Mutations in a nanobody modelled against a Collierbacteria ferredoxin

The binder covers a surface of Candidatus Collierbacteria ferredoxin formed by short strands and adjoining loops, where hydrophobic side chains lie among acidic residues and accessible backbone groups. All structures and binding effects described here are computed, and none is an experimental observation.

Target sequence: MSDPRLKRKFIVSIDPERCIGCGSCESISELIFKLNEKGVAEVRSQDGDDEDKLLAAQSCPTNAIKVVDLETGEVQWPKVKIQKGGEEGEE

Starting nanobody sequence: EVQLQASGGGLVQAGGSLRLSCAASGSIFKIYFMAWYRQSPGKERELVAKSIIRGTYYADSVKGRFTISNDAAKNTVDLQMNSLKPEDTAVYYCNAFVSDKSLGTGNAYDVWGQGTQVTVSS

Computed backbone of the complex, before any changes:
Amino acid sequence: MSDPRLKRKFIVSIDPERCIGCGSCESISELIFKLNEKGVAEVRSQDGDDEDKLLAAQSCPTNAIKVVDLETGEVQWPKVKIQKGGEEGEE
Amino acid sequence: EVQLQASGGGLVQAGGSLRLSCAASGSIFKIYFMAWYRQSPGKERELVAKSIIRGTYYADSVKGRFTISNDAAKNTVDLQMNSLKPEDTAVYYCNAFVSDKSLGTGNAYDVWGQGTQVTVSS
């Protein structure tokens, strides 16, 4: 059992092929994100604030950052807020 | 790099039992969760069972008959399948969401094992 203060709920997953190197994620949290020498975002640490993870993912112009909820295994971003919550009409 | 190895498949009579095992190996930093999926001919791959921080999830078709369990010391997840039916026939795949310490970045990704065939005869 770890310090409850450090319990994180979200994990970020970066797709390096979608990243254009805009730098928004690093600006939001240098603890979590940094750009490598090719200008592609990398995850520096998962120990940062969940709010910063979600904000960085939402700010990414190419949706290169995915946020996954550890409790459910479900993707929180991309398309979490505007995604249709039901069936698409396919049987 | 992290790899998953699934085992335990085979042929079994209806009503029988089978235990699948999936072992994660390689440069594991952290395993966030592990799951079993299956795919039968002509159908889409479906989630069978998932072991997550708050507990377990089971598809309705297997609830009460299948049990997922993990051993953190061995980095394994097992699927105990009881009261097997012909409709449980499928290729079973294990999946994990992991971070790899060899990358040094802390990025997480999905890893998939090779499928293991389960065949339930009547």

Residues are numbered sequentially along each chain, without an antibody numbering scheme. Initially, the binder's CDR1 lies over target Ile11, Val68 and Leu70, CDR2 meets Leu70 to Thr72, and CDR3 extends from Ile11 and Val68 to Val43 and Gln46. Each design is compared with the reference, the best design up to that point. Mutations come in pairs, so explanations for either one are inferences.

Design 1. The predicted effect of R54L/N107D on binding is detrimental. In the reference, CDR2 Arg54 forms a salt bridge with target Glu71, while CDR3 Asn107 hydrogen-bonds to the backbone of target Ile14 and packs against Ile14 and Val43. Leucine cannot form that bridge, and aspartate brings charge to a partly hydrophobic site. No reliable pose emerges, and the starting design remains the reference.

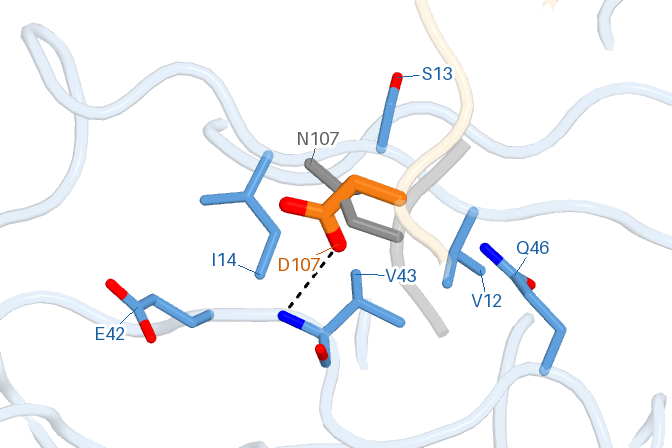
N107D near target Ser13, Ile14 and Val43, with the old side chain gray, the new one orange and target residues blue. In every panel, a dashed line is a polar contact in that particular model; some don't hold up in repeat predictions, and the text doesn't count them.

Design 2. Taken as a pair, F97E/Y109P appears to disfavor binding in the model. CDR3 Phe97 originally rests on target Ile11 and Val68, a nonpolar patch probably ill suited to glutamate. Binder Tyr109 only grazes target Ser13, but proline could constrain the loop. The variant cannot be placed with confidence and is dropped.

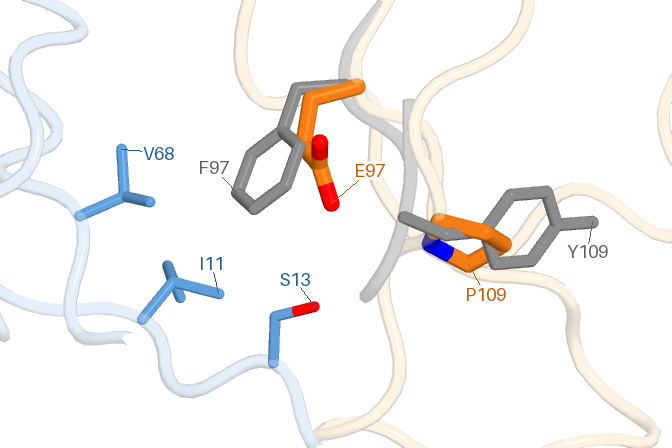
F97E/Y109P laid onto the reference pose, with target Ile11, Ser13 and Val68.

Design 3. I53W/G106E in the binder strengthens predicted binding to the target. The pose shifts, and CDR2 position 53 exchanges target Leu70 for Ser2. CDR3 Glu106 retains the glycine's backbone hydrogen bonds to target Val43 and Gln46, while adding packing on Ser45 and a bond to the Gln46 backbone. Binder Thr105 also gains a bond to the Val43 backbone. This added anchoring may explain the gain, and the design becomes the reference.

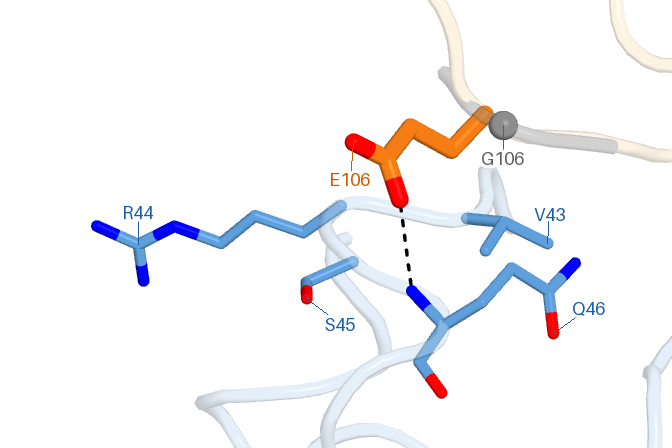
G106E beside target Val43, Arg44, Ser45 and Gln46.

Design 4. R54H/F97K is predicted to impair binding severely. Histidine is a poor substitute for binder Arg54 in a salt bridge with target Glu71. Lysine puts a charge where binder Phe97 now covers target Ile11, Ser13 and Val68, which is probably costly. The model settles on no dependable pose, and the reference stands.

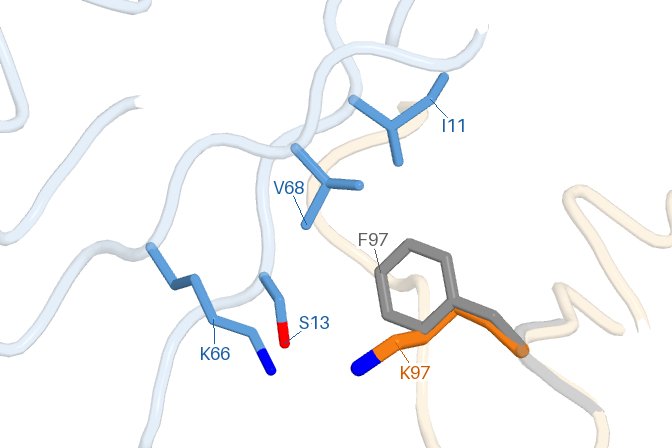
F97K laid onto the reference pose, with target Ile11, Ser13, Lys66 and Val68.

Design 5. With F33I/T105N, the modelled hold of the binder on the target tightens. CDR1 Phe33 contacts target Val68, whereas the smaller, branched Ile33 packs on Leu70 and Gly73, perhaps a closer fit. CDR3 Asn105 gives up the threonine's hydrogen bond to the target Val43 backbone and lies against Glu42. Both mutations are carried forward.

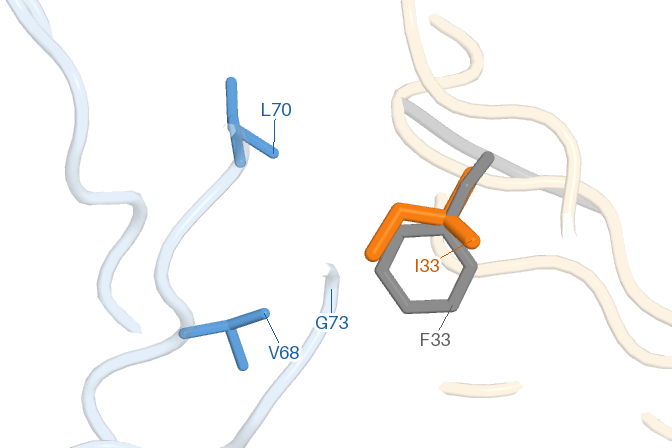
F33I with target Val68, Leu70 and Gly73.

Design 6. The computed effect of F97L/N107Q on binding is strongly detrimental. Binder Leu97 keeps target Ile11 and Val68 but loses Ser13. Binder Gln107 preserves the bond to the Ile14 backbone but packs on Ser13 in place of Val43. The binder also loses its Ala108 backbone bond to Ser13 and its packing on Gly73 and Glu42, suggesting that even conservative changes here unsettle the interface. Neither is kept.

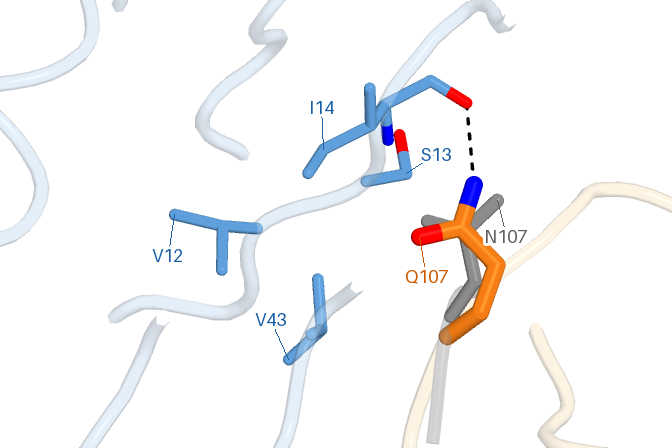
N107Q with target Val12, Ser13, Ile14 and Val43.

Design 7. Taken together, K50S/N107Y appears to disfavor modelled binding heavily. CDR2 Lys50 hydrogen-bonds to the backbone of target Thr72 and Gly73, which serine is probably too short to reach. Tyrosine may crowd the space that binder Asn107 occupies against target Ile14 and Val43. No credible pose is found, and design 5 remains the reference.

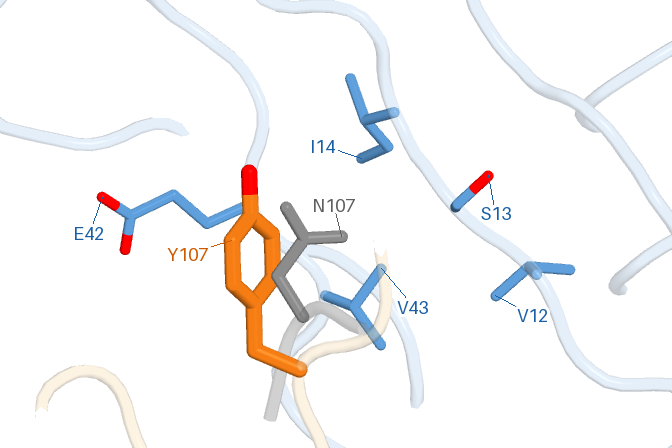
N107Y with target Ser13, Ile14, Glu42 and Val43.

Design 8. I52V/R54E in the binder leaves predicted binding about as it is. Ile52 packs on target Glu71 and Thr72, while the shorter valine merely brushes Leu70 through Gly73. Binder Arg54, which in this reference lies on target Asp3, gives way to a glutamate with no persistent contact. These CDR2 contacts seem to contribute little in this pose, and the reference is unchanged.

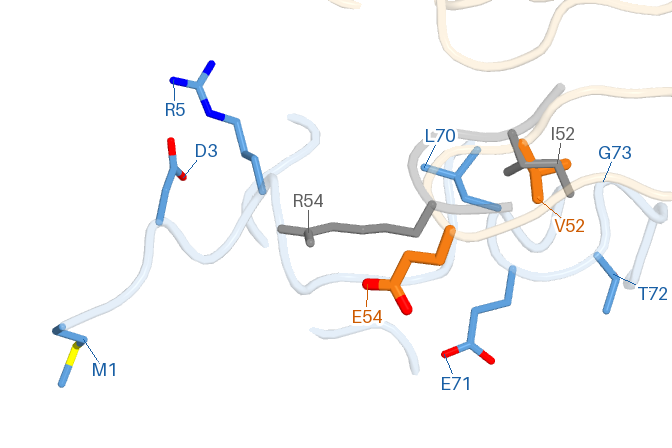
I52V/R54E near target Asp3, Leu70, Glu71, Thr72 and Gly73.

Design 9. T56W/D110E appears to impair binding in the prediction. CDR2 Thr56 has no stable contact, whereas Trp56 makes a backbone hydrogen bond with target Gly89 in a shifted pose, and binder Trp53 gains contacts with Leu70 and Glu71. However, the salt bridge from CDR3 Asp110 to target Lys66 fades to a glancing contact with the longer glutamate, and binder Phe97 leaves Ser13. These losses may outweigh the gains, and the pair is discarded.

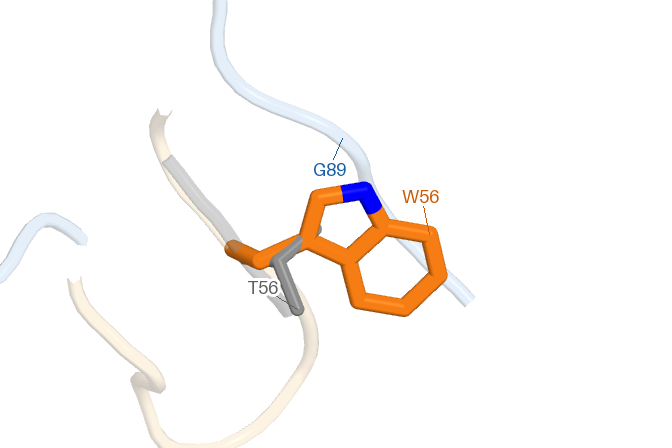
T56W near target Gly89, with the old binder laid onto the new pose.

Design 10. With W53R/R54F, the binder's predicted hold on the target tightens. Binder Trp53 scarcely reaches target Leu6, but Arg53 hydrogen-bonds to the Arg8 backbone, packs on Leu70 and forms a backbone-to-backbone bond with it. Position 54 moves from target Asp3 to Glu71, against which the phenylalanine packs. Arginine's long reach and hydrogen-bond donors plausibly secure CDR2. This design is the new reference.

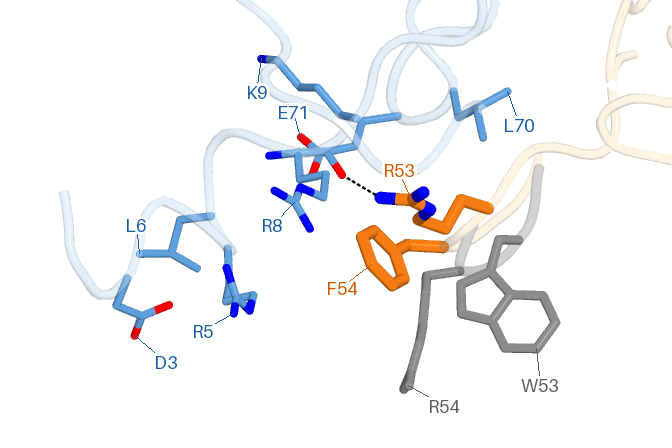
W53R/R54F with target Asp3, Leu6, Arg8, Leu70 and Glu71.

Design 11. The modelled effect of F54L/E106W on binding is unfavorable. Binder Leu54 still packs on target Glu71. Binder Trp106 keeps the backbone bonds to Val43 and Gln46, but trades the glutamate's Ser45 packing and bond to the Gln46 backbone for similar contacts with Arg44. Binder Lys50 and Asn105 also gain hydrogen bonds, so the contacts do not readily explain the decline. The reference is retained.

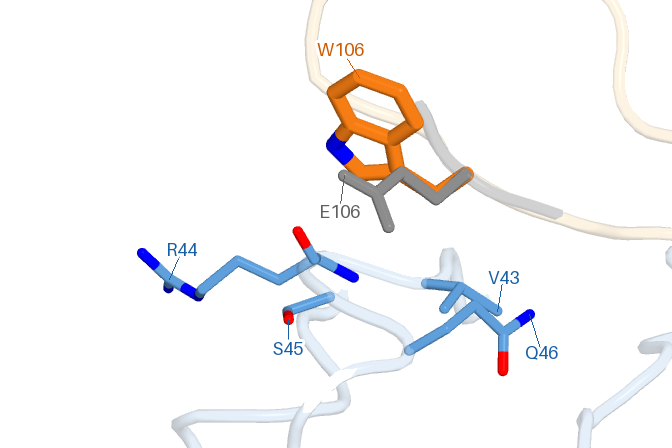
E106W beside target Val43, Arg44, Ser45 and Gln46.

Design 12. As a pair, R53S/N107D is predicted to disfavor binding strongly. Binder Ser53 loses the arginine's links to target Arg8 and Leu70 and only skims Leu6. Binder Asp107 still bonds to the Ile14 backbone and touches Val43, but no longer packs on Ile14. New packing by binder Phe54 on Leu70 and Glu106 on Arg44 apparently cannot compensate, and both mutations are set aside.

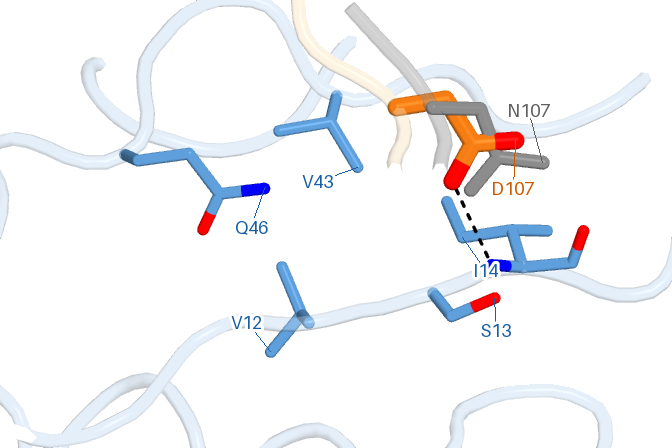
N107D with target Ser13, Ile14, Val43 and Gln46.

Design 13. I33W/F97I in the binder greatly weakens computed binding. Tryptophan may be too bulky for the place of Ile33 against target Leu70 and Gly73, while isoleucine lacks the broad ring that Phe97 lays across Ile11, Ser13 and Val68. The pose is too uncertain to assign new contacts, and design 10 remains the reference.

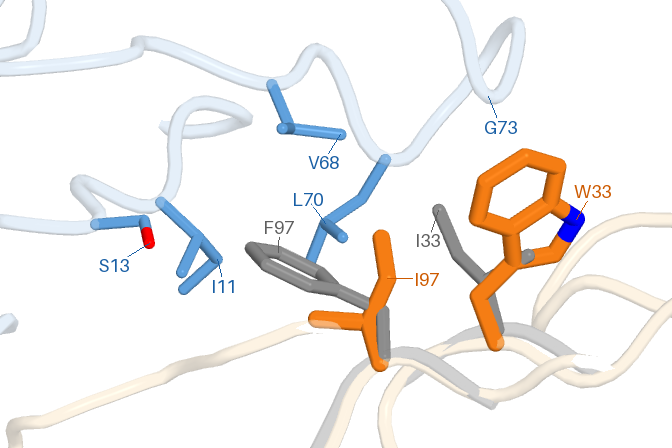
I33W/F97I laid onto the reference pose, with target Ile11, Ser13, Val68, Leu70 and Gly73.

Design 14. N107H/A108G appears to impair predicted binding markedly. A histidine ring may not reproduce the fit of binder Asn107 against target Ile14 and Val43. Binder Ala108 bonds to Ser13 through its backbone, which glycine could also do, although added flexibility may loosen the loop. No trustworthy pose results, and the pair is not adopted.

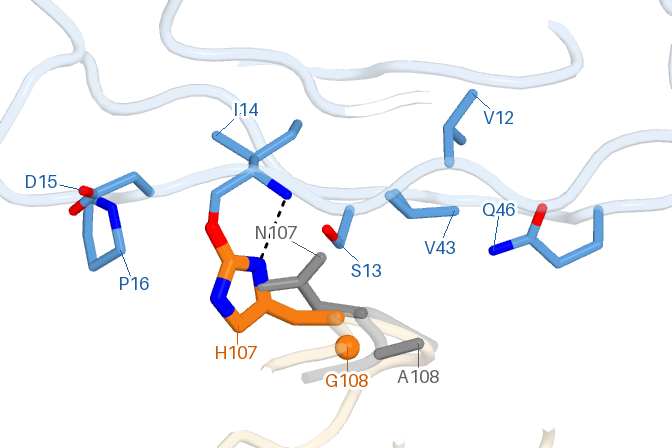
N107H/A108G with target Ser13, Ile14, Val43 and Gln46.

Design 15. With I33Y/F97L, the modelled hold on the target loosens considerably. Binder Tyr33 makes only marginal contact with target Val68 and Leu70, replacing the isoleucine's packing on Leu70 and Gly73, and Leu97 again misses Ser13. Binder Phe54 reaches Leu70, but Arg53 loses its packing and backbone bond there, suggesting that the disturbance spreads to CDR2. The reference stands.

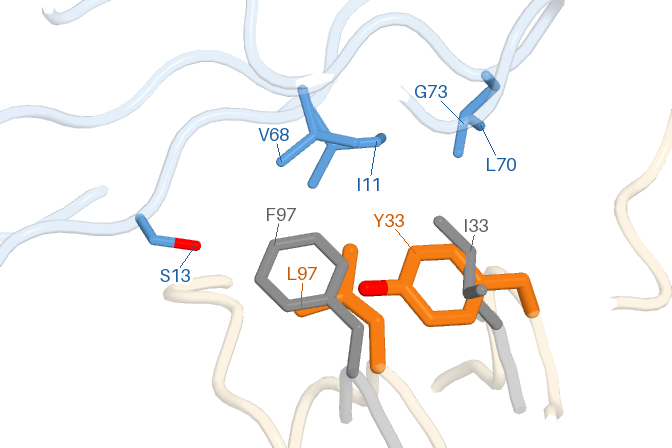
I33Y/F97L with target Ile11, Ser13, Val68, Leu70 and Gly73.

Design 16. The predicted effect of N105T/E106G on binding is strongly detrimental. Both mutations restore starting residues. Binder Thr105 packs on target Glu42 just as asparagine does. Gly106 keeps its backbone bonds to Val43 and Gln46 but forfeits the Ser45 packing and the extra bond to Gln46, which points to the glutamate side chain as the likelier loss. The reversions are not kept.

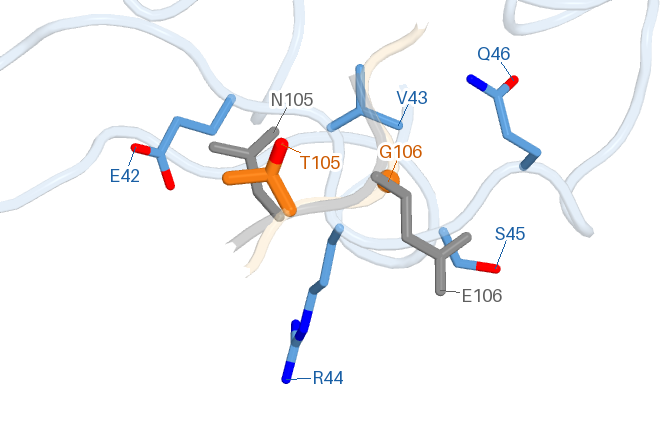
N105T/E106G with target Glu42, Val43, Ser45 and Gln46.

Design 17. Taken together, Y57I/K101Y appears to favor binding in the model. CDR2 Tyr57 has no lasting contact, and Ile57 only grazes target Thr72. CDR3 position 101 has no consistent partner as either lysine or tyrosine, and binder Ile33 loses its packing on Gly73. The contacts do not account for the improvement. Both mutations are retained.

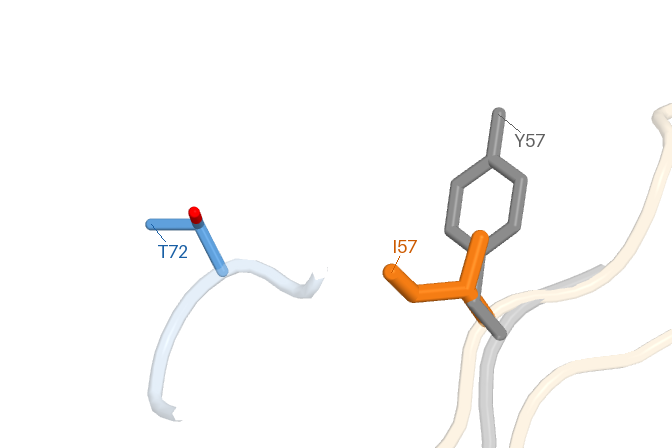
Y57I near target Thr72.

Design 17 is the best overall, with a confidently modelled interface and predicted binding far better than at the start. It carries F33I/I53R/R54F/Y57I/K101Y/T105N/G106E.

Final nanobody sequence: EVQLQASGGGLVQAGGSLRLSCAASGSIFKIYIMAWYRQSPGKERELVAKSIRFGTIYADSVKGRFTISNDAAKNTVDLQMNSLKPEDTAVYYCNAFVSDYSLGNENAYDVWGQGTQVTVSS

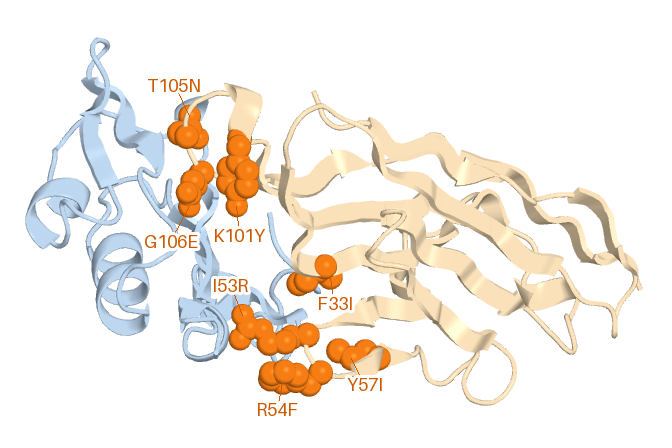
The final complex, with the target pale blue, the binder pale orange and side chains that differ from the start shown as orange spheres.

Against this target, the predictions favor a CDR3 with an aromatic Phe97 over target Ile11, Ser13 and Val68, and a compact, neutral Asn107 against Ile14 and Val43. Every design replacing either residue fares worse, although always alongside a second mutation. They also favor Glu106 along target Val43 to Gln46, the Ala108 backbone bond to Ser13, and Asp110 paired with Lys66.

In CDR1 and CDR2, the preferred arrangement has binder Tyr32 on target Ile11 and Leu70, a medium-sized hydrophobic Ile33 on Leu70, and Lys50 reaching the Gly73 backbone. A long, basic Arg53 bonds to the backbone of target Leu6, Arg8 and Leu70 and, in the final model, forms a salt bridge with Glu71. Binder position 54 need not be charged, and phenylalanine there packs on Glu71. The predictions argue against charged or smaller residues at 97, acidic or larger residues at 107, bulky aromatics at 33, serine at 53, and glycine or tryptophan at 106.